# Side-chain swaps in a minibinder against Cardinium CAHE_0273

The target is the UPF0102 protein CAHE_0273 from Cardinium: MPTKNMAQAFGQYAEIVAADYLVKKGFKILAQNFRYKRFEIDLIVKKDELIVFVEVKARKNNLFGHPEDFVNRKKMRALRLAATHYLRTQNNQQAIRFDIIAVLGS

The starting design is a 71-residue minibinder: QNVEVERVGDLHVVVLRPPMSQEKLFAILAMADGHPEGSEPGRAADEEFYQLMLEAVADNMPEAKELAAAQ

A model of the two together, with the target as the first chain:
């Protein structure tokens, strides 16, 4: 079969790698691929009284490039709106954080 | 700690934690509260959040590169 799905497969693998990394650091996974309307958050995790909303960025090479390669307006809008919705469903005021996890190849 | 880099097999996991206060984060999340999607308050909130995330990545990227090179 053609390899046209390899970029999608690496992105899915990168999300698994990021989730495993966070679990090893003591975070509990609250949600994976959380969706609100068209907006998606790759991971929502918690440790102690801190909720972290995570965007995973997958790159097959180890080139960092520019900051804009990791942060774009469409993704940040989706992250903000989905996180706002998620927090409205919570009754507790908890500390929050937004993380970007880049998973880079060799 | 706003940056972590860890080698996992043939991959690097690079964590970029934008340093934002709780007050600033919740203010940004509330800026568009009660306003229609795509309205002026909503666009302002989107832009402010984007700029904060972009600046945080830019500020932390040099250290991330150094830590990755040290792996």
């Amino acid at each position: 079969m053609p390899t046209k799905n390899m970029a999608q497969a690496f992105g899915q693998y990168a999300e698994i790698v990021a989730a495993d990394y966070l679990v090893k650091k003591g975070f509990k996974i609250l949600a994976q691929n959380f969706r609100y309307k068209r907006f998606e958050i790759d991971l929502i995790v918690k440790k102690d009284e801190l909720i972290v909303f995570v965007e995973v960025k997958a790159r097959k090479n180890n080139l960092f490039g520019h900051p804009e390669d990791f942060v774009n307006r469409k993704k940040m809008r989706a992250l903000r709106l989905a996180a706002t919705h998620y927090l409205r469903t919570q009754n507790n005021q908890q500390a929050i954080r937004f993380d970007i996890i880049a998973v880079l190849g060799s | 700690q706003n940056v972590e880099v860890e080698r996992v097999g043939d991959l690097h996991v690079v964590v970029l934690r934008p340093p934002m206060s709780q007050e600033k984060l919740f203010a940004i999340l509330a800026m568009a509260d009660g306003h229609p999607e795509g309205s002026e308050p909503g666009r302002a909130a989107d832009e402010e959040f984007y700029q904060l995330m972009l600046e945080a990545v830019a500020d932390n990227m040099p250290e991330a590169k150094e830590l990755a090179a040290a792996q």

The site combines a strand edge with the surfaces beside it. The binder's second strand pairs with the target backbone at I100, A102 and L104, while its first strand lies near target Y21 and K25. Its two helices cover a largely hydrophobic surface that includes target F64, P67, M76, I96 and F98, bordered by target arginines R73, R77, R80 and R88.

None of these binders has been made or tested, so both structures and outcomes are predictions. Each variant is built on, and compared with, the best design so far, called the baseline.

## 1. M61N

M61N, in the binder's second helix, is predicted to destabilize the complex. Methionine rests against target F64, H66, P67 and F70, whereas asparagine reaches only F64. A short polar amide is probably a poor cover for this cluster of rings. The baseline keeps M61.

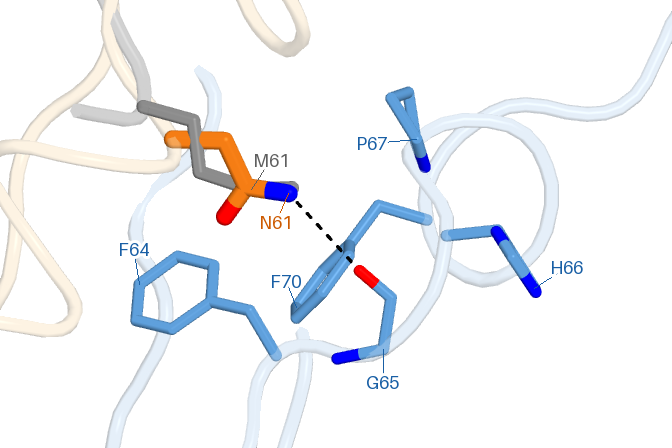
M61N beside target F64, G65, H66, P67 and F70, with the old side chain in gray, the new one in orange and target residues in blue. Dashes in these pictures mark polar contacts in a single prediction; the text counts only contacts that most of the models share.

## 2. E4W

With E4W in the first strand, predicted binding is about the same. Glutamate hydrogen-bonds to target Y21, and tryptophan only grazes that ring. This suggests that the hydrogen bond is dispensable and that the large indole finds little to lie against. The swap is not kept.

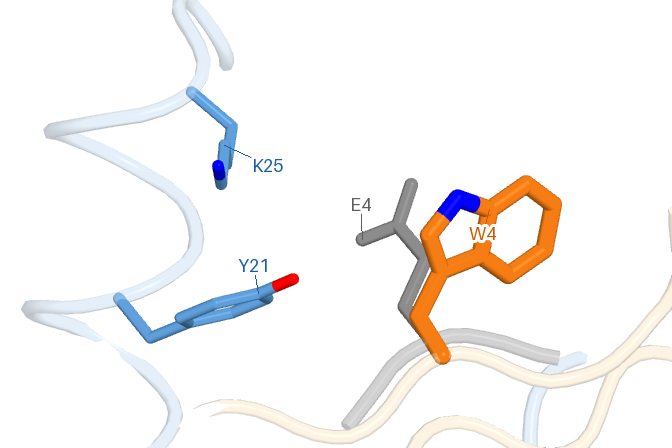
E4W with target Y21 and K25.

## 3. E4W/E6W

The first-strand pair E4W/E6W is inferior by the score. Binder W4 again gives up the hydrogen bond to target Y21. Binder W6 leans on Y21 as E6 does, but cannot form the salt bridge to target K25. Since E4W alone is neutral, the cost probably comes from E6W or from losing both acids together. Both glutamates stay.

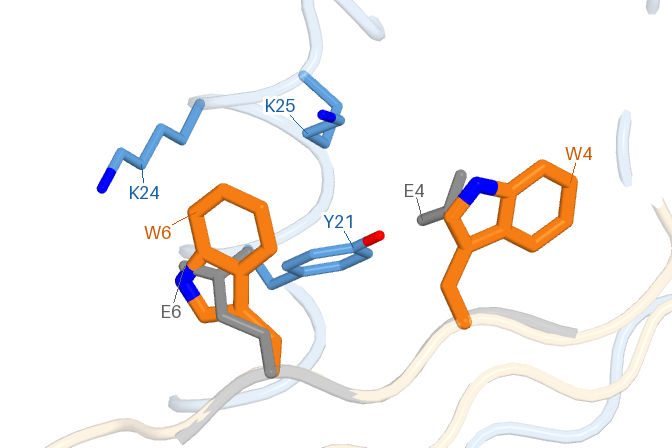
E4W/E6W with target Y21, K24 and K25.

## 4. D10A

D10A, in the loop before the second strand, is level with the baseline by the score. Either residue hydrogen-bonds to target S106, backbone to backbone. Such a bond needs no particular side chain, which may be why the carboxylate is not missed. The baseline keeps D10.

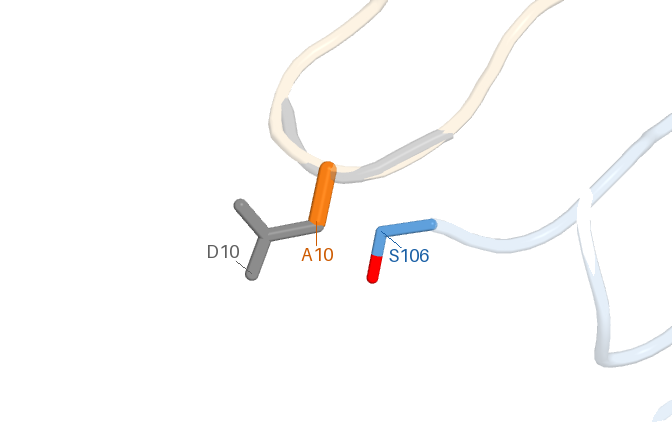
D10A with target S106.

## 5. Y50R

Y50R, in the second helix, leaves predicted binding essentially unchanged. Tyrosine lies against target V71, N72, R73 and M76. Arginine keeps all but N72 and adds a hydrogen bond to the V71 backbone, but it brings a positive charge close to target R73. Binder V57 and M61 also lose touch with target V71 and H66, respectively. Gains and losses may cancel, and Y50 stays.

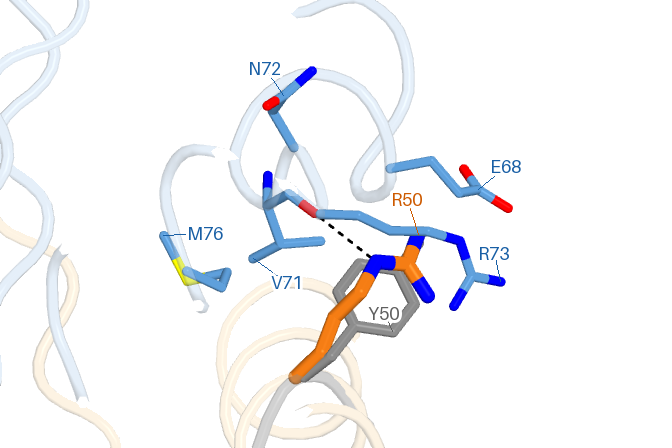
Y50R with target E68, V71, N72, R73 and M76.

## 6. G42D

G42D, in the second helix, is predicted to stabilize the complex. Glycine hardly reaches target R80, while aspartate forms salt bridges with target R77 and R80, plus a hydrogen bond to R80 involving the backbone. Binder E37 also gains a salt bridge to target K37 and contact with target F39.

The likely explanation is charge complementarity: the two arginines already pair with binder D46, and they appear to have room for another acid. G42D joins the baseline.

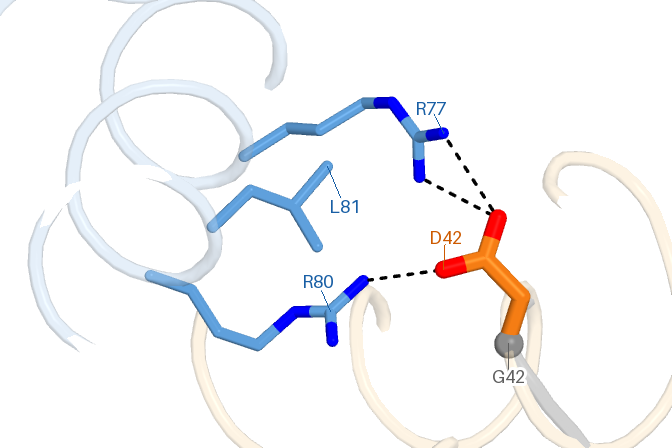
G42D with target R77, R80 and L81.

## 7. V14I

V14I, in the second strand, makes no real difference by the score. Valine and isoleucine both touch target F64 and L104 and pair with the backbone of target A102. Both are β-branched and suit a strand, and the extra carbon finds no new partner. V14 stays.

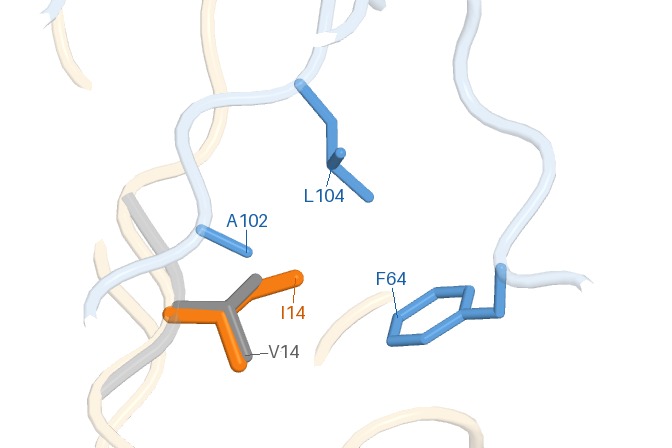
V14I with target F64, A102 and L104.

## 8. L16Y

With L16Y in the second strand, predicted binding is stronger. Leucine holds target I100 through a backbone hydrogen bond, and tyrosine keeps that bond while also packing against I100. Binder V15, L29 and V57 gain contacts with target D99, F98 and I100, respectively, although binder V14 loses target L104 and binder E37 loses target F39.

The ring plausibly fills space where the paired strands meet the helical part of the interface. L16Y is carried forward alongside G42D.

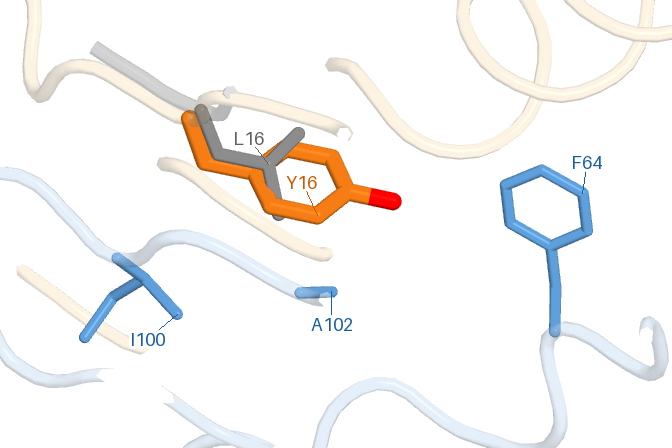
L16Y with target F64, I100 and A102.

## 9. V14I

On the baseline that now carries Y16, V14I gives about the same predicted binding. Isoleucine keeps the contacts with target F64 and A102 and restores the one with target L104, but binder A64 parts from target F64. This looks like an even trade, and the swap is not kept.

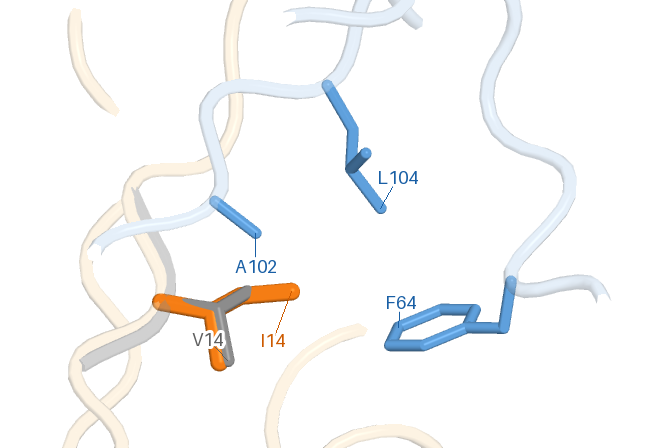
V14I beside target F64, A102 and L104.

## 10. V14K/D46N

V14K/D46N, which changes the second strand and second helix, is predicted to destabilize the complex severely. Lysine preserves the backbone bond to target A102 but lies against target L104 instead of F64. Binder A64 and K65 also lose target F64, although binder E63 picks it up. Asparagine at 46 still touches target R77 and hydrogen-bonds to target R80, but both salt bridges are gone.

A charge in a hydrophobic patch and a missing acid beside the arginines could each be costly, and this variant cannot separate them. Neither swap is kept.

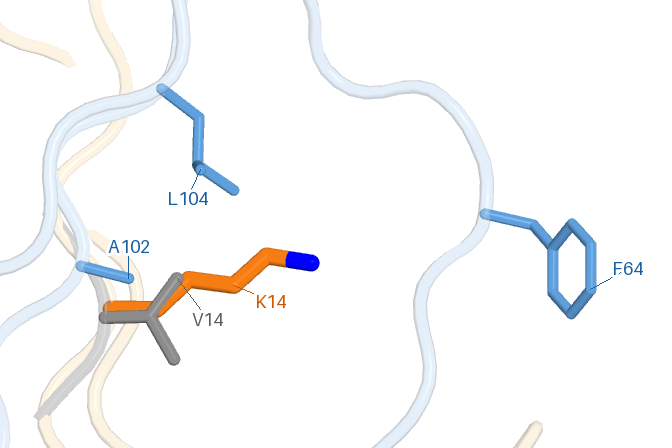
V14K with target F64, A102 and L104.

## 11. D33R

The charge reversal D33R, in the loop between the helices, ties with the baseline by the score. Aspartate forms a salt bridge with target R88, which the new arginine scarcely contacts. That bridge seems to contribute little, perhaps because a loop side chain can turn toward water. D33 stays.

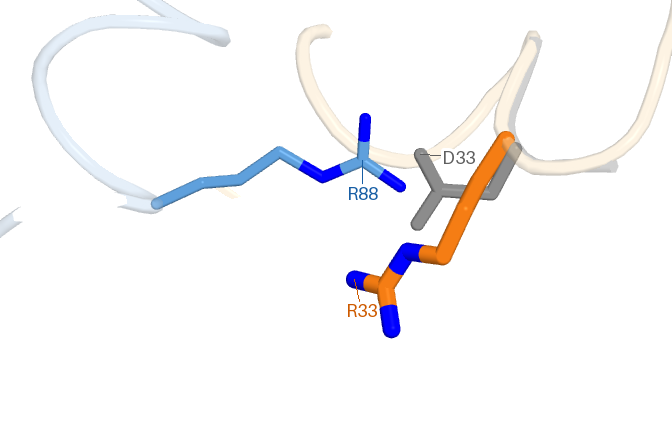
D33R with target R88.

## 12. L11N/Y50F

Predicted binding holds steady with L11N/Y50F, in the second strand and second helix. Leucine contacts target F10, Y13, V17, V103 and L104, while asparagine retains only the V103 packing and hydrogen-bonds to Y13. Phenylalanine at 50 keeps target V71, N72 and R73 and adds M76. Binder D10 loses a hydrogen bond to target S106, and binder V57 loses target I100.

The contacts do not explain why so much lost packing is tolerated, and one swap could be masking the other. The baseline is unchanged.

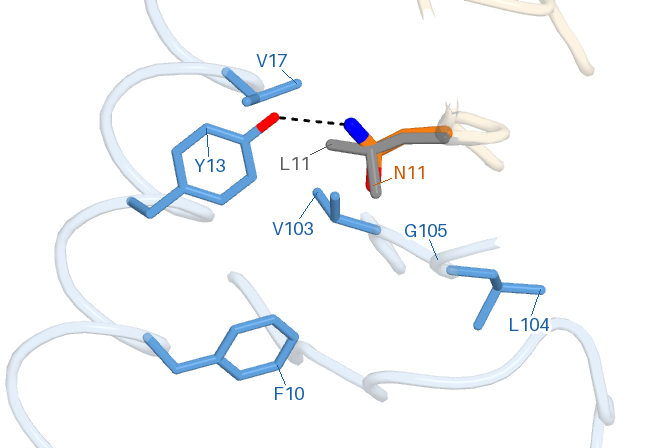
L11N with target F10, Y13, V17, V103, L104 and G105.

## 13. Q51Y

Q51Y, in the second helix, is predicted neither to stabilize nor to destabilize the complex. Glutamine only brushes target R73, and tyrosine makes a hydrogen bond to it. Such a bond may be worth little more than the bonds to water it replaces. Q51 stays.

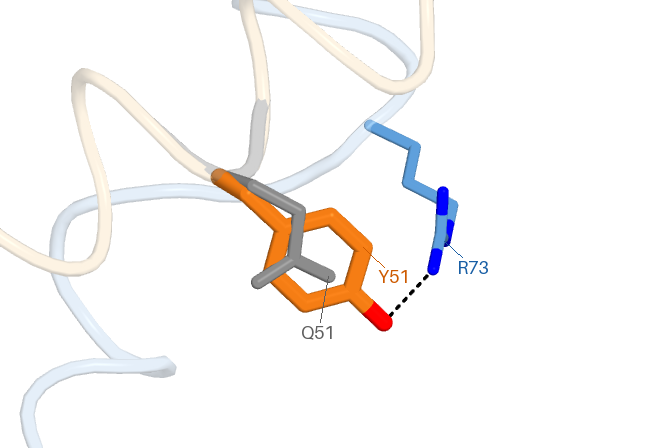
Q51Y with target R73.

## 14. L25I

L25I, in the first helix, is about equal to the baseline by the score. Leucine touches target I96 and F98, while isoleucine reaches only I96, and binder L29 loses target F98 too. The position apparently tolerates a different branching pattern in a hydrophobic residue of the same size. The swap is not kept.

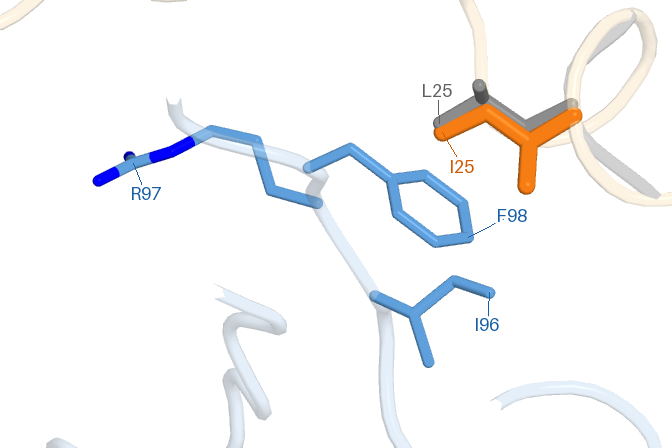
L25I with target I96, R97 and F98.

## 15. M61L

M61L, in the second helix, has little effect on predicted binding. Leucine keeps methionine's contacts with target F64 and P67 but loses target F70. Set beside the weaker result for asparagine, this suggests that nonpolar cover over F64 and P67 matters more than methionine's full reach. The baseline keeps M61.

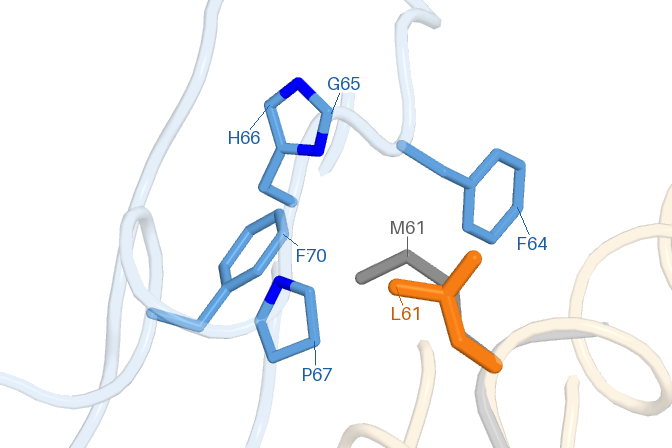
M61L with target F64, G65, H66, P67 and F70.

## 16. P18R/K65E

P18R/K65E, at the end of the second strand and in the second helix, comes out even by the score. Proline touches target F98 but has no backbone NH to donate. Arginine keeps that contact and adds a backbone hydrogen bond to F98. At 65, glutamate gives up lysine's contact with target F64 and finds no lasting replacement.

Binder M20 now meets target F98, and binder E4 pairs with target K25. Binder Q22 gains target L87 but loses target A95 and its hydrogen bond to target I96, while binder R17 loses its salt bridge to target D99. The longer strand pairing may be offset by these losses. Neither swap is kept.

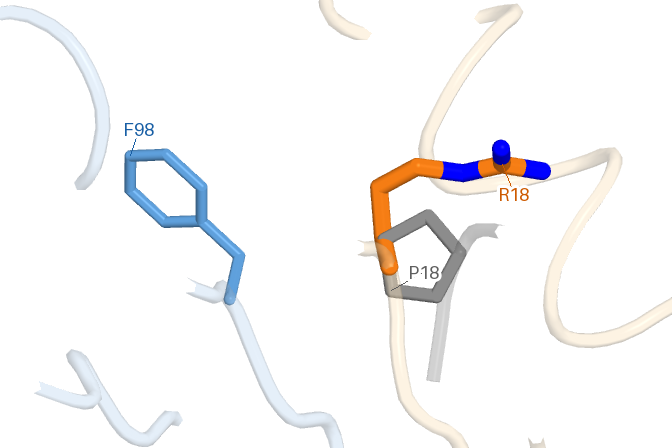
P18R with target F98.

## 17. P18Q/L29Q

P18Q/L29Q, in the second strand and first helix, is superior by the score. Glutamine at 18 exchanges proline's packing against target F98 for a backbone hydrogen bond to it. Glutamine at 29 gives up leucine's contact with target F98, hydrogen-bonds to target R80 and rests against target T84. Binder E4, R17, M20 and Q22 change partners just as they do in P18R/K65E.

Extended strand pairing and an amide beside an arginine are both plausible benefits. However, P18R/K65E makes the same backbone bond with no net gain, and neither glutamine is tried alone, so the credit belongs to the pair. Both enter the baseline.

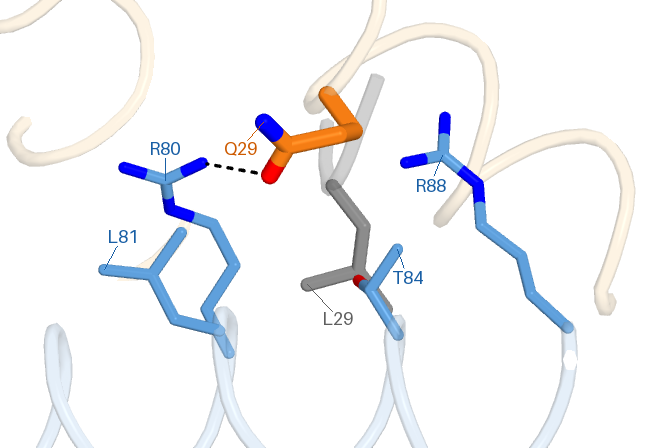
L29Q with target R80, L81, T84 and R88, the old binder superimposed on the new pose.

## 18. Y16F

With Y16F in the second strand, predicted binding is much the same. Both rings pack against target I100, both residues keep the backbone bond to it, and binder V57 gains contact with target F70. The advantage over leucine therefore probably comes from the ring, with the hydroxyl adding little. Y16 stays.

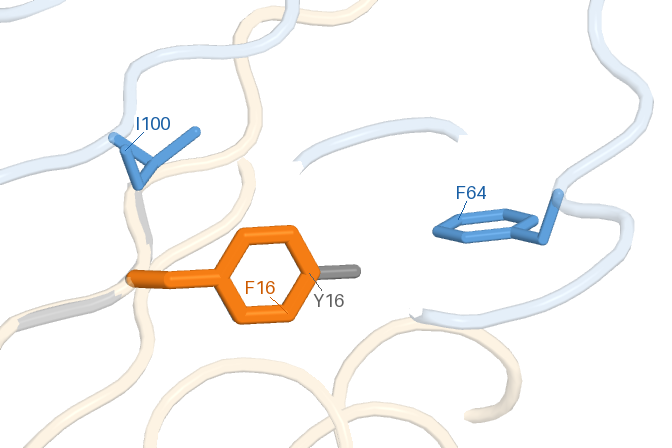
Y16F with target F64 and I100.

## 19. V14I

V14I, on the baseline that includes Q18 and Q29, is neutral by the score. Isoleucine again adds target L104 to valine's contacts with target F64 and A102, while binder A64 loses target F64. The two residues appear interchangeable here, and V14 stays.

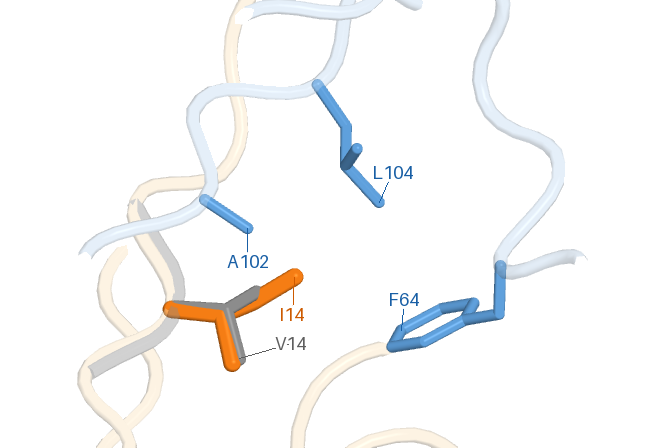
V14I next to target F64, A102 and L104.

## The best design and what the target wants

The best design carries L16Y/P18Q/L29Q/G42D. It is far superior to the start by the score, and its interface is modelled with confidence.

Its sequence is: QNVEVERVGDLHVVVYRQPMSQEKLFAIQAMADGHPEGSEPDRAADEEFYQLMLEAVADNMPEAKELAAAQ

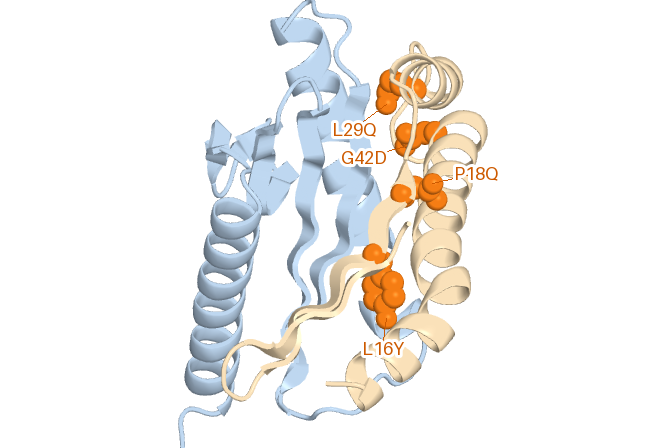
The whole final complex, with the target in pale blue, the binder in pale orange and the side chains that differ from the start as orange spheres.

The predictions favor a binder strand that pairs along the target's edge, with binder positions 12, 14, 16 and 18 bonding to the backbone of target L104, A102, I100 and F98. Valine or isoleucine suits position 14, and an aromatic ring suits 16. Glutamines at 18 and 29 are favored as a pair.

On the second helix, the predictions favor acids at binder 42 and 46, facing target R77 and R80, with the cleaner evidence at 42. Binder 61 calls for a nonpolar residue such as methionine or leucine over target F64 and P67. Binder F49, M53 and V57 also cover hydrophobic surface in the model, although no variant probes them. Binder 4, 10, 33, 50 and 51 tolerate the swaps tried, and an extra hydrogen bond is no guarantee of stronger predicted binding.

The changes to avoid, according to the predictions, are a short polar residue at binder 61, tryptophans replacing both acids at 4 and 6, and above all a lysine at 14 combined with loss of the negative charge at 46.